User: An arginine on a loop stands out at this site on MazF2, a probable endoribonuclease from Mycobacterium tuberculosis. What does an antibody Fv need in order to fit there?

Target: MRRGELWFAATPGGDRPVLVLTRDPVADRIGAVVVVALTRTRRGLVSELELTAVENRVPSDCVVNFDNIHTLPRTAFRRRITRLSPARLHEACQTLRASTGC

Starting Fv: VH: EVQLLESGGGLVQPGGSLRLSCAASGFTLSYYAMSWVRQAPGKGLEWVSSIDSSGGSTYYADSVKGRFTISRDNSKNTLYLQMNSLRAEDTAVYYCARTPRPSESSSYALDVWGQGTTVTVSS VL: QAVLTQPASLSASPGASASLTCTLRSGISAERYYIYWYQQKPGSPPQYLLRYFSDYNKQQGSGVPSRFSGSKDASANAGILLISGLQSEDEADYYCMIFYDDKRVFGGGTKLTVL

Structure prediction before any mutation:
Amino acid sequence: MRRGELWFAATPGGDRPVLVLTRDPVADRIGAVVVVALTRTRRGLVSELELTAVENRVPSDCVVNFDNIHTLPRTAFRRRITRLSPARLHEACQTLRASTGC
Amino acid sequence: EVQLLESGGGLVQPGGSLRLSCAASGFTLSYYAMSWVRQAPGKGLEWVSSIDSSGGSTYYADSVKGRFTISRDNSKNTLYLQMNSLRAEDTAVYYCARTPRPSESSSYALDVWGQGTTVTVSS
Amino acid sequence: QAVLTQPASLSASPGASASLTCTLRSGISAERYYIYWYQQKPGSPPQYLLRYFSDYNKQQGSGVPSRFSGSKDASANAGILLISGLQSEDEADYYCMIFYDDKRVFGGGTKLTVL
């Protein structure tokens, strides 16, 4: 897996899509990968980045929920869904900054 | 020029049905989430329903859930609202409105509005 | 309790400033939400004005004059629409909105009179 990829992965809440945040090239070599869960419920918070099926190649419309950050082992990753464009990944970084107060 | 044009309003008795249409021009509807918002005479704005760009997810205000159905026909560039079991409190001007694409703006704003169509529910 | 509360009316003089408040219900923190603002003139549909989260995260609607701006008052749990240099055409109804749990929620609106 690489930074900016979306994967189905095993999380404490069950299998769900996650966005890989661990920087390249480290994501392929370390034992634990930082991810952000995707959710279908949209709370409207600044910590959410909206994705659409049409433009982001996700199965259905959803949000990247930056209040839901995990560290997962590489063995938790089931299958790759897609990779965000560089522009969308940049927006994801801005959303992370907003959600963490940095 | 980007425009939305509602139609299908009219006078109907309580318990009746109406179907509203919203024709989009100047843009491709399939890229945009869409909403219906209503305004009773002399009152404020009330969100009624929304539908995502693909039509896969629909959302309703509690006051209309189970009675109203939002749909879209992207091949006709048209949004619909089927209104069943109408009540006096459904009397309002109904607007359709567009939400910006996430790729253009990460926003839940309603950036383009139609002129509205009037629904009157009266016995 | 209503999710968003706005005063029913406000008056201000031409050339002055008006601050329109949008108070969120207890338990919903204004600091965590984008506040959207709309203007509606009699007989016309609403028009999107702007959204505001912070001074570094805000957006003006297309063609909306810069004399319209947003802010927040954390102590009041409120969003604020500031209109400076009031003109007679600013006389209108103003609505705030948030996106909250997959729903759009409007305030009751404030009628601004420019006297």

Advisor: Everything said here about structures and binding comes from computed predictions, with nothing measured. H: and L: mark the antibody's heavy and light chains, and residues without a prefix belong to the target. Numbering runs sequentially along each chain and follows no antibody scheme. Each trial is compared with the parent sequence, meaning the best design so far. The starting Fv has no reliable placement on the target, so its residues have no contacts that can be trusted.

User: What does H:S107R + L:Y33D do?

Advisor: It puts a positive charge in CDR-H3 and a negative one in CDR-L1. Predicted binding stays about the same. The placement remains uncertain, so neither charge has an identifiable partner, and the edits are set aside.

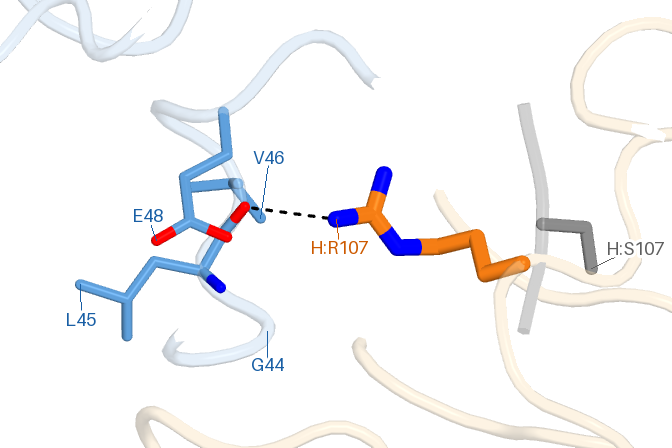
H:S107R is shown with target Gly44, Leu45, Val46 and Glu48, with the old side chain gray, the new one orange and the target's residues blue. In every panel, a dashed line is a polar contact in that particular model; the discussion ignores those that don't recur across predictions.

User: And H:P102K + H:S106K + L:Y33L?

Advisor: Two lysines enter CDR-H3, while a CDR-L1 tyrosine becomes leucine. There is little change in predicted binding and still no settled pose, so the parent sequence stays.

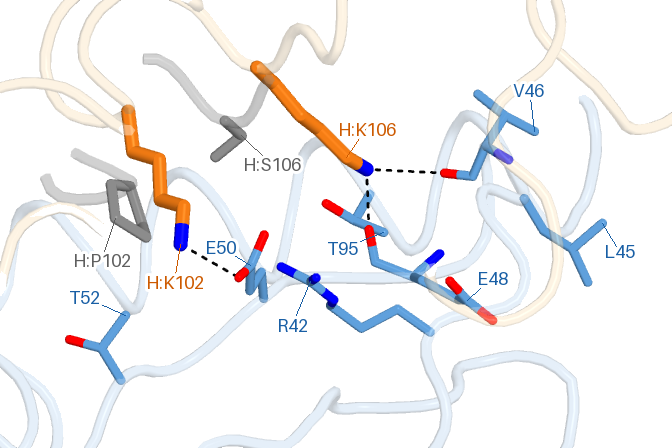
H:P102K + H:S106K appears with target Glu48, Glu50, Thr52 and Thr95.

User: What about L:D101N alone?

Advisor: This removes a charge from CDR-L3 while keeping nearly the same shape. Predicted binding is probably weaker. The carboxylate may be useful, though no dependable contact shows how.

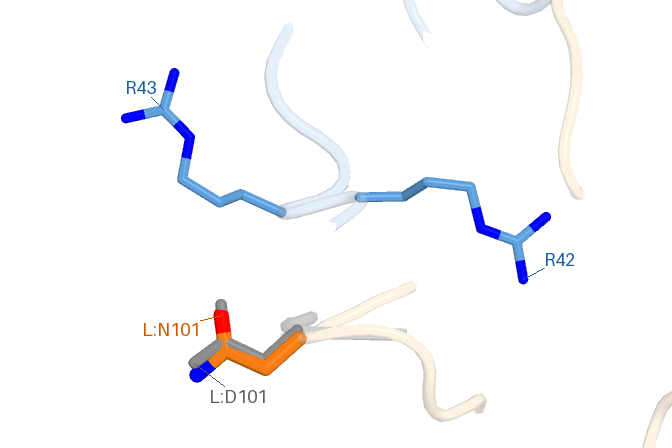
L:D101N is drawn with target Arg42 and Arg43.

User: How does H:Y108W fare?

Advisor: A CDR-H3 tyrosine gives way to the larger tryptophan, and predicted binding is essentially unchanged. The broader ring alone does not settle the Fv on the target, and the edit is not kept.

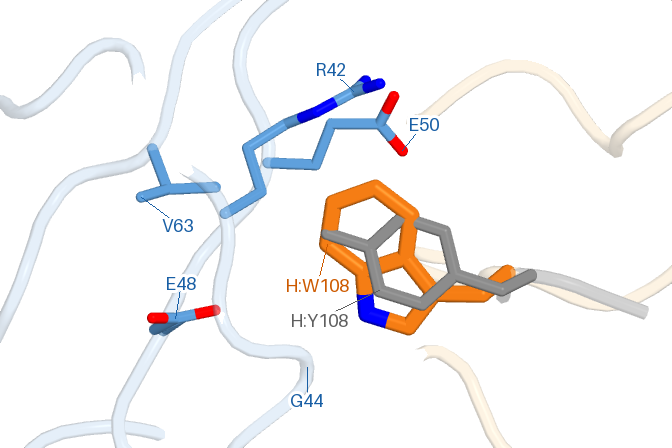
H:Y108W is shown with target Gly44, Glu50 and Val63.

User: What happens with H:R101Y + H:P102R + L:Y33F?

Advisor: The CDR-H3 arginine effectively moves along one place, replacing a proline and leaving a tyrosine behind, and CDR-L1 loses a hydroxyl. The likely result is weaker predicted binding. With the pose unresolved, no single edit can be blamed.

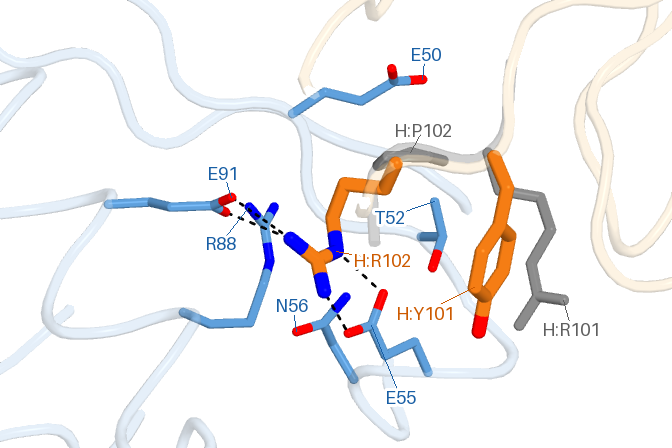
H:R101Y + H:P102R appears with target Glu50, Thr52, Glu55 and Arg88.

User: And H:S106F + H:Y108H + L:F99E?

Advisor: CDR-H3 gains one ring and has another made smaller, while a CDR-L3 phenylalanine becomes an acid. Predicted binding is weaker. Charging a hydrophobic position could be costly, but there are no reliable contacts to separate that from the other edits.

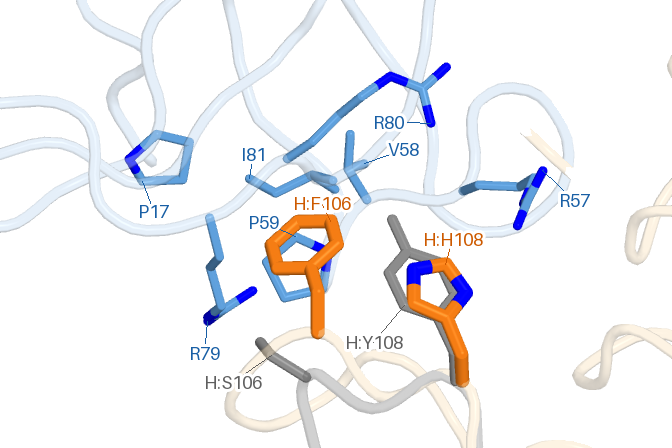
H:S106F + H:Y108H is shown with the old binder laid onto the new pose, alongside target Pro17, Arg57, Pro59, Arg79 and Ile81.

User: What does H:Y59D + L:D102P give?

Advisor: An acid replaces a ring in CDR-H2, and proline replaces an acid in CDR-L3. The pair makes predicted binding weaker. Proline restricts the backbone and has no amide hydrogen to donate, which might matter, though the uncertain pose leaves the cause open.

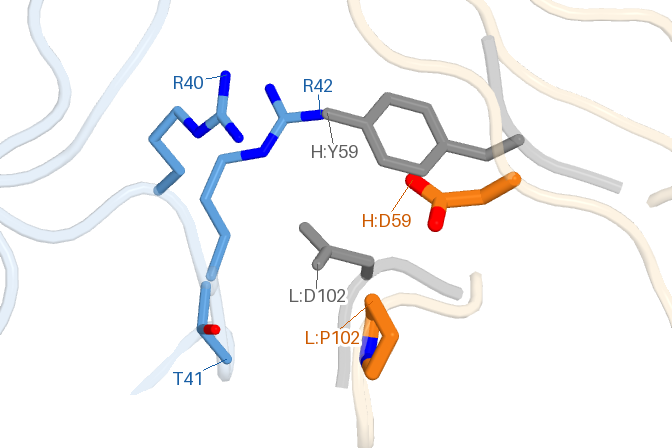
H:Y59D + L:D102P is drawn with target Arg40, Thr41 and Arg42.

User: How about H:P102S + H:S107H + L:D102E?

Advisor: CDR-H3 loses a rigid proline and gains a histidine, and the CDR-L3 acid grows by one carbon. Binding is predicted to be weaker, with some doubt. No trustworthy contacts emerge to explain it.

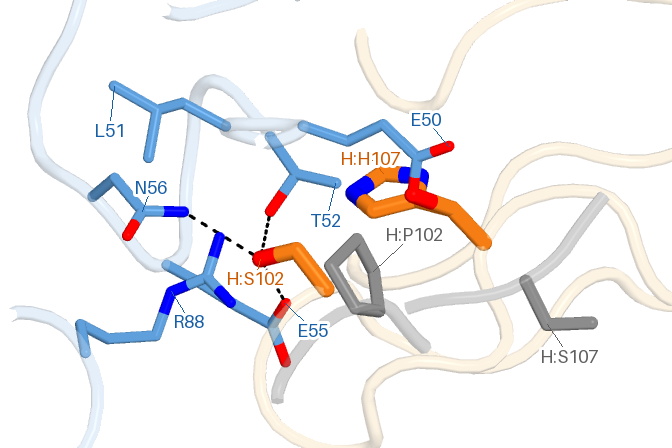
H:P102S + H:S107H appears with target Glu50, Thr52, Glu55 and Arg88.

User: And H:P102Y + H:S103K + L:R32I?

Advisor: These add bulk and a positive charge to CDR-H3 and take a positive charge from CDR-L1. Predicted binding probably comes out weaker. The Fv again lacks a clear position, so the effects cannot be untangled.

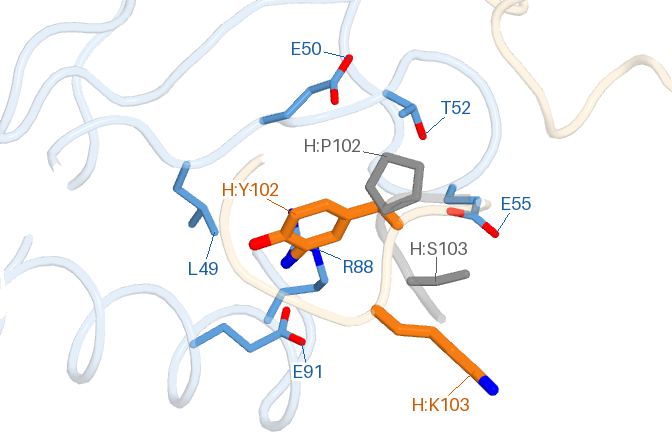
H:P102Y + H:S103K is shown with target Glu50, Glu55, Arg88 and Glu91.

User: What comes of H:Y108L + L:R32N + L:N57M?

Advisor: CDR-H3 loses an aromatic ring, CDR-L1 loses an arginine, and CDR-L2 gains a methionine. Weaker predicted binding is the probable outcome, with no firm pose to suggest why.

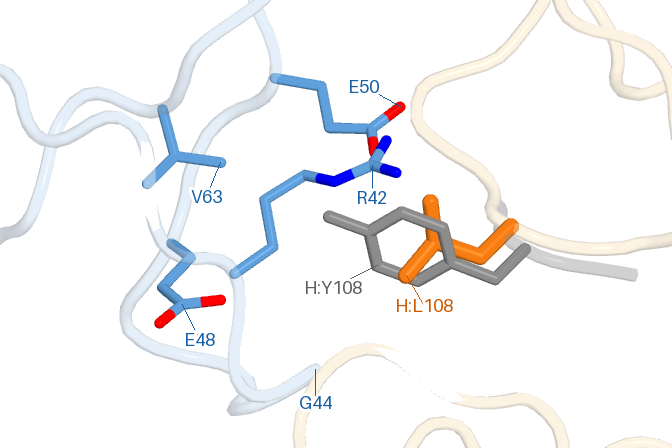
H:Y108L is drawn with target Gly44, Glu50 and Val63.

User: What does H:R101H do by itself?

Advisor: A long, positive CDR-H3 side chain becomes a shorter, mostly neutral ring. Predicted binding is weaker. Its contacts are unknown, but the isolated edit suggests that arginine's reach or charge matters here.

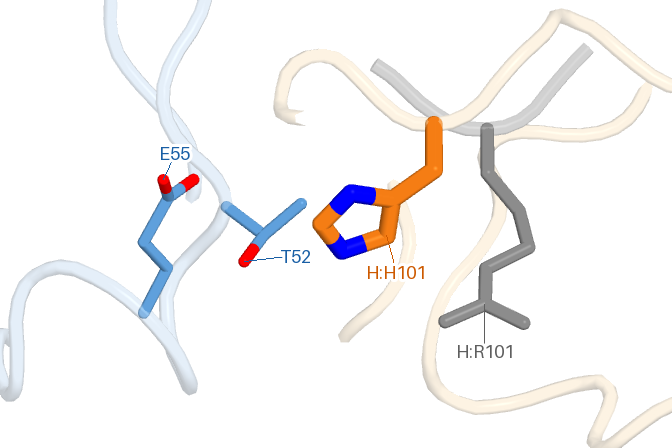
H:R101H appears with target Thr52 and Glu55.

User: And H:D52W?

Advisor: Swapping this small CDR-H2 acid for the bulkiest side chain gives weaker predicted binding. Lost charge or crowding could be responsible, and the pose is too uncertain to distinguish them.

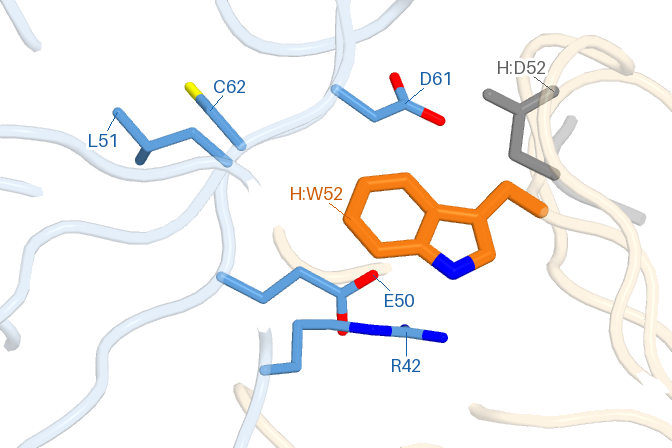
H:D52W is shown with target Arg42, Glu50 and Asp61.

User: What about H:S103R + L:Y100E + L:D102V?

Advisor: CDR-H3 gains an arginine, while CDR-L3 gains an acid at one position and loses one at another. Predicted binding is likely weaker, and there is no dependable interface from which to read a cause.

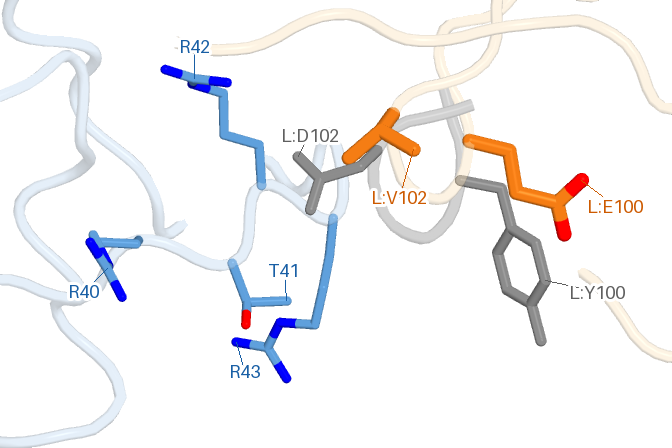
L:Y100E + L:D102V is drawn with target Arg40, Thr41, Arg42 and Arg43.

User: How does L:D102Y fare alone?

Advisor: The CDR-L3 aspartate becomes a large, neutral aromatic residue, and binding is predicted to be weaker. The position may prefer an acid or a slimmer side chain, though the contacts remain unresolved. The starting Fv is still the parent sequence.

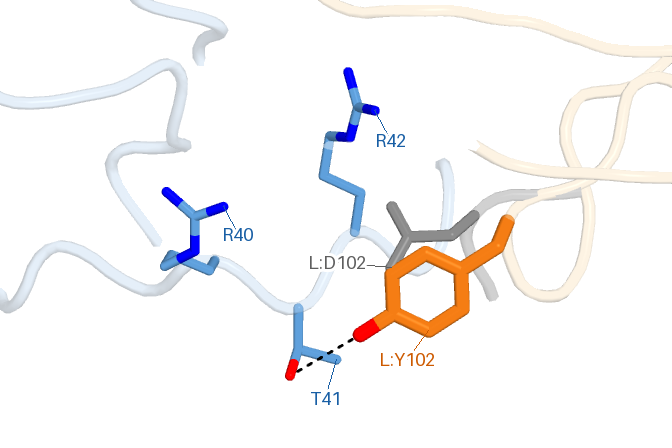
L:D102Y appears with target Arg40, Thr41 and Arg42.

User: What happens with H:Y108W + L:Y100L?

Advisor: Both edits replace tyrosines, in CDR-H3 and CDR-L3, that have no assignable contacts. Predicted binding is stronger, and this becomes the parent sequence.

The Fv now takes a defined pose. H:Trp108 lies against Gly44, Glu50 and Val63, while L:Leu100 only grazes Arg43. Since the tryptophan alone makes little difference, the leucine appears to matter, either by itself or in combination. Its slight contact does not explain the gain, although removing the tyrosine's bulk may let CDR-L3 settle against the target.

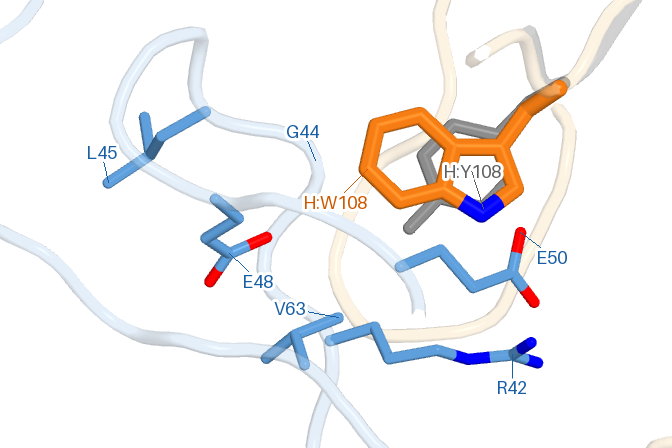
H:Y108W is shown with target Arg42, Gly44, Glu50 and Val63.

User: And H:W108H + L:R32L?

Advisor: H:Trp108 rests on Gly44, Glu50 and Val63. In CDR-L1, L:Arg32 leans on Leu45 and shares a backbone hydrogen bond with Val46. Replacing both makes predicted binding weaker, so the parent sequence stays.

H:His108 hydrogen-bonds to Glu50 but loses the tryptophan's packing, and L:Leu32 keeps the backbone bond but loses Leu45. The backbone of H:Pro102 also gains a hydrogen bond to Arg88. The new polar contacts seem not to make up for the lost packing, though either edit could account for most of the cost.

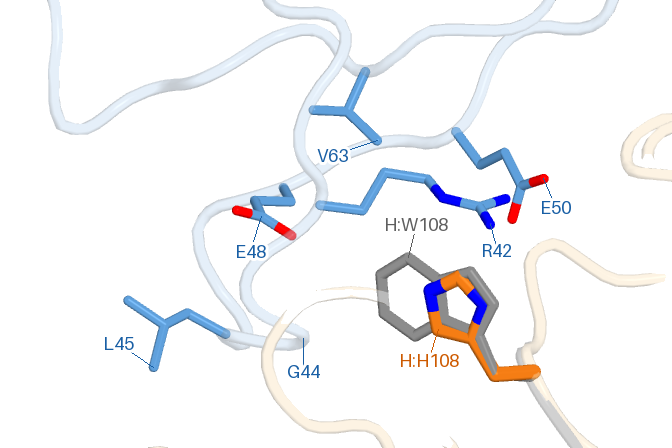
H:W108H is drawn with target Gly44, Leu45, Glu50 and Val63.

User: What does H:E104G + L:S54F + L:D102E do?

Advisor: Neither H:Glu104 in CDR-H3 nor L:Ser54 in CDR-L2 touches the target consistently. L:Asp102 sits against Arg42, forms a salt bridge with it, and hydrogen-bonds to its backbone through both side chain and main chain. The combination gives stronger predicted binding, and all three edits are carried forward.

L:Glu102 keeps those interactions and also reaches Thr41. The backbone of H:Gly104 hydrogen-bonds to Glu91, while L:Phe54 finds no lasting partner. Elsewhere, H:Ser106 bonds to the backbones of Glu48 and Glu50, and L:Phe53 meets Ala98. H:Tyr59 loses its packing against Arg42, and H:Ser103 its hydrogen bond to Glu55.

A flexible, uncharged glycine plausibly helps CDR-H3 approach this acidic patch. No trial isolates it, however, and L:D102E also appears in an earlier combination with probably weaker predicted binding, so the credit belongs to the set.

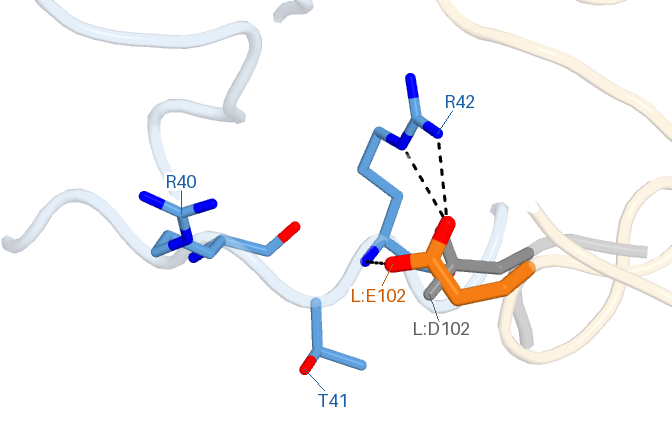
L:D102E appears with target Arg40, Thr41 and Arg42.

User: What about returning to tyrosine with H:W108Y?

Advisor: In this parent sequence, H:Trp108 lies against Gly44 and Glu50 and hydrogen-bonds to the latter. Predicted binding is about level after the edit, and the tryptophan stays.

H:Tyr108 only brushes Arg42, Gly44, Glu48, Glu50 and Val63, and H:Ser53 loses a hydrogen bond to Asp61. Those thinner contacts do not account for the even result, which suggests that either large aromatic residue can serve here.

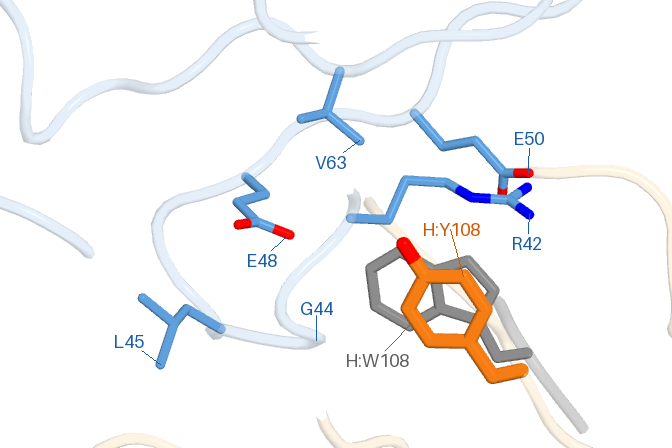
H:W108Y is shown with target Arg42, Gly44, Glu48, Glu50 and Val63.

User: And L:F53A?

Advisor: L:Phe53, in CDR-L2, presses against Val46 and Ala98. With the ring trimmed to a methyl group, predicted binding is far stronger, and the edit is kept.

L:Ala53 still touches Val46, and its neighbor L:Phe54 now covers both Val46 and Ala98. In CDR-H3, H:Ser105 gains a backbone-to-backbone hydrogen bond with Glu50. The likely reading is that the old ring obstructs a closer fit, and that removing it lets the adjacent ring take over the hydrophobic patch. The benefit may therefore depend on L:Phe54 being present.

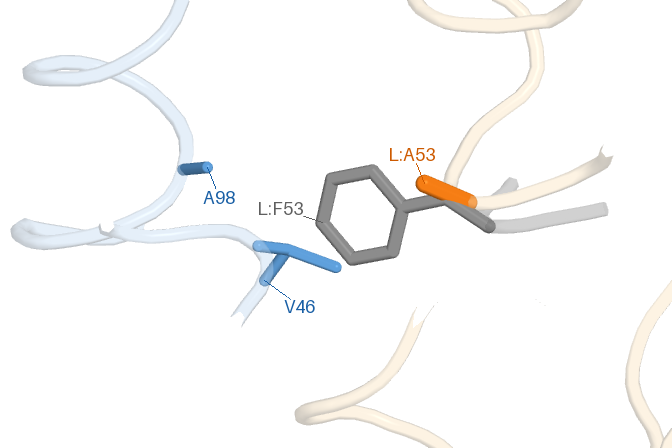
L:F53A is drawn with target Val46 and Ala98.

User: Which design ranks best overall?

Advisor: That one, which differs from the start by H:E104G + H:Y108W + L:F53A + L:S54F + L:Y100L + L:D102E. Its predicted binding is far stronger than that of the starting Fv, and its interface is modelled with confidence.

Best design: VH: EVQLLESGGGLVQPGGSLRLSCAASGFTLSYYAMSWVRQAPGKGLEWVSSIDSSGGSTYYADSVKGRFTISRDNSKNTLYLQMNSLRAEDTAVYYCARTPRPSGSSSWALDVWGQGTTVTVSS VL: QAVLTQPASLSASPGASASLTCTLRSGISAERYYIYWYQQKPGSPPQYLLRYAFDYNKQQGSGVPSRFSGSKDASANAGILLISGLQSEDEADYYCMIFLDEKRVFGGGTKLTVL

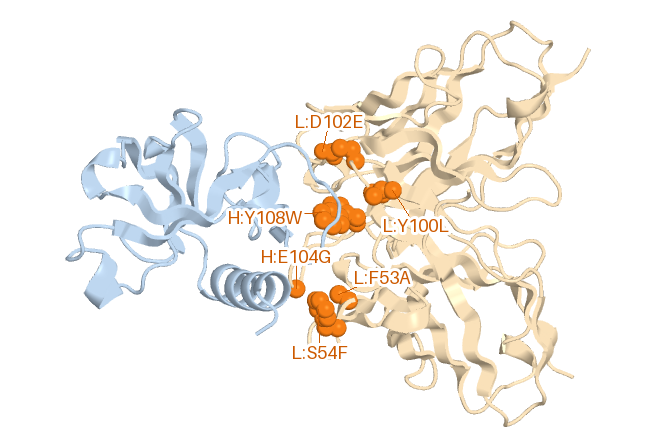
The whole final complex is shown with the target pale blue, the binder pale orange and the side chains that differ from the start as orange spheres.

User: So what does this target want from a binder?

Advisor: The predictions favor surrounding the loop arginine, Arg42, with acids and aromatic residues. H:Asp52 and L:Glu102 form salt bridges with it, H:Tyr59 hydrogen-bonds to it, and L:Phe99 lies against it. The same target loop offers its backbone, with Arg42, Arg43 and Val46 bonding to the main chain of L:Glu102, L:Asp101 and L:Arg32 respectively.

The nonpolar surface at Gly44, Leu45, Val46 and Ala98 suits rings that have room to fit. L:Tyr33, L:Tyr34 and L:Phe54 cover it alongside the small L:Ala53, and either tryptophan or tyrosine serves at H:108. L:Arg32 adds packing against Leu45 and a salt bridge to Asp67.

Along the acidic stretch, the models favor H:Arg101 paired with Glu55, followed by a small, uncharged CDR-H3 tip. There, H:Gly104, H:Ser105 and H:Ser106 make hydrogen bonds to Glu91, Thr95 and the backbones of Glu48 and Glu50.

The predictions argue against replacing the acids at H:52 and L:102 with large aromatic residues, against histidine at H:101, and probably against neutralizing L:Asp101. They also disfavor a bulky ring at L:53 beside L:Phe54, where a small side chain appears to let its neighbor reach the target.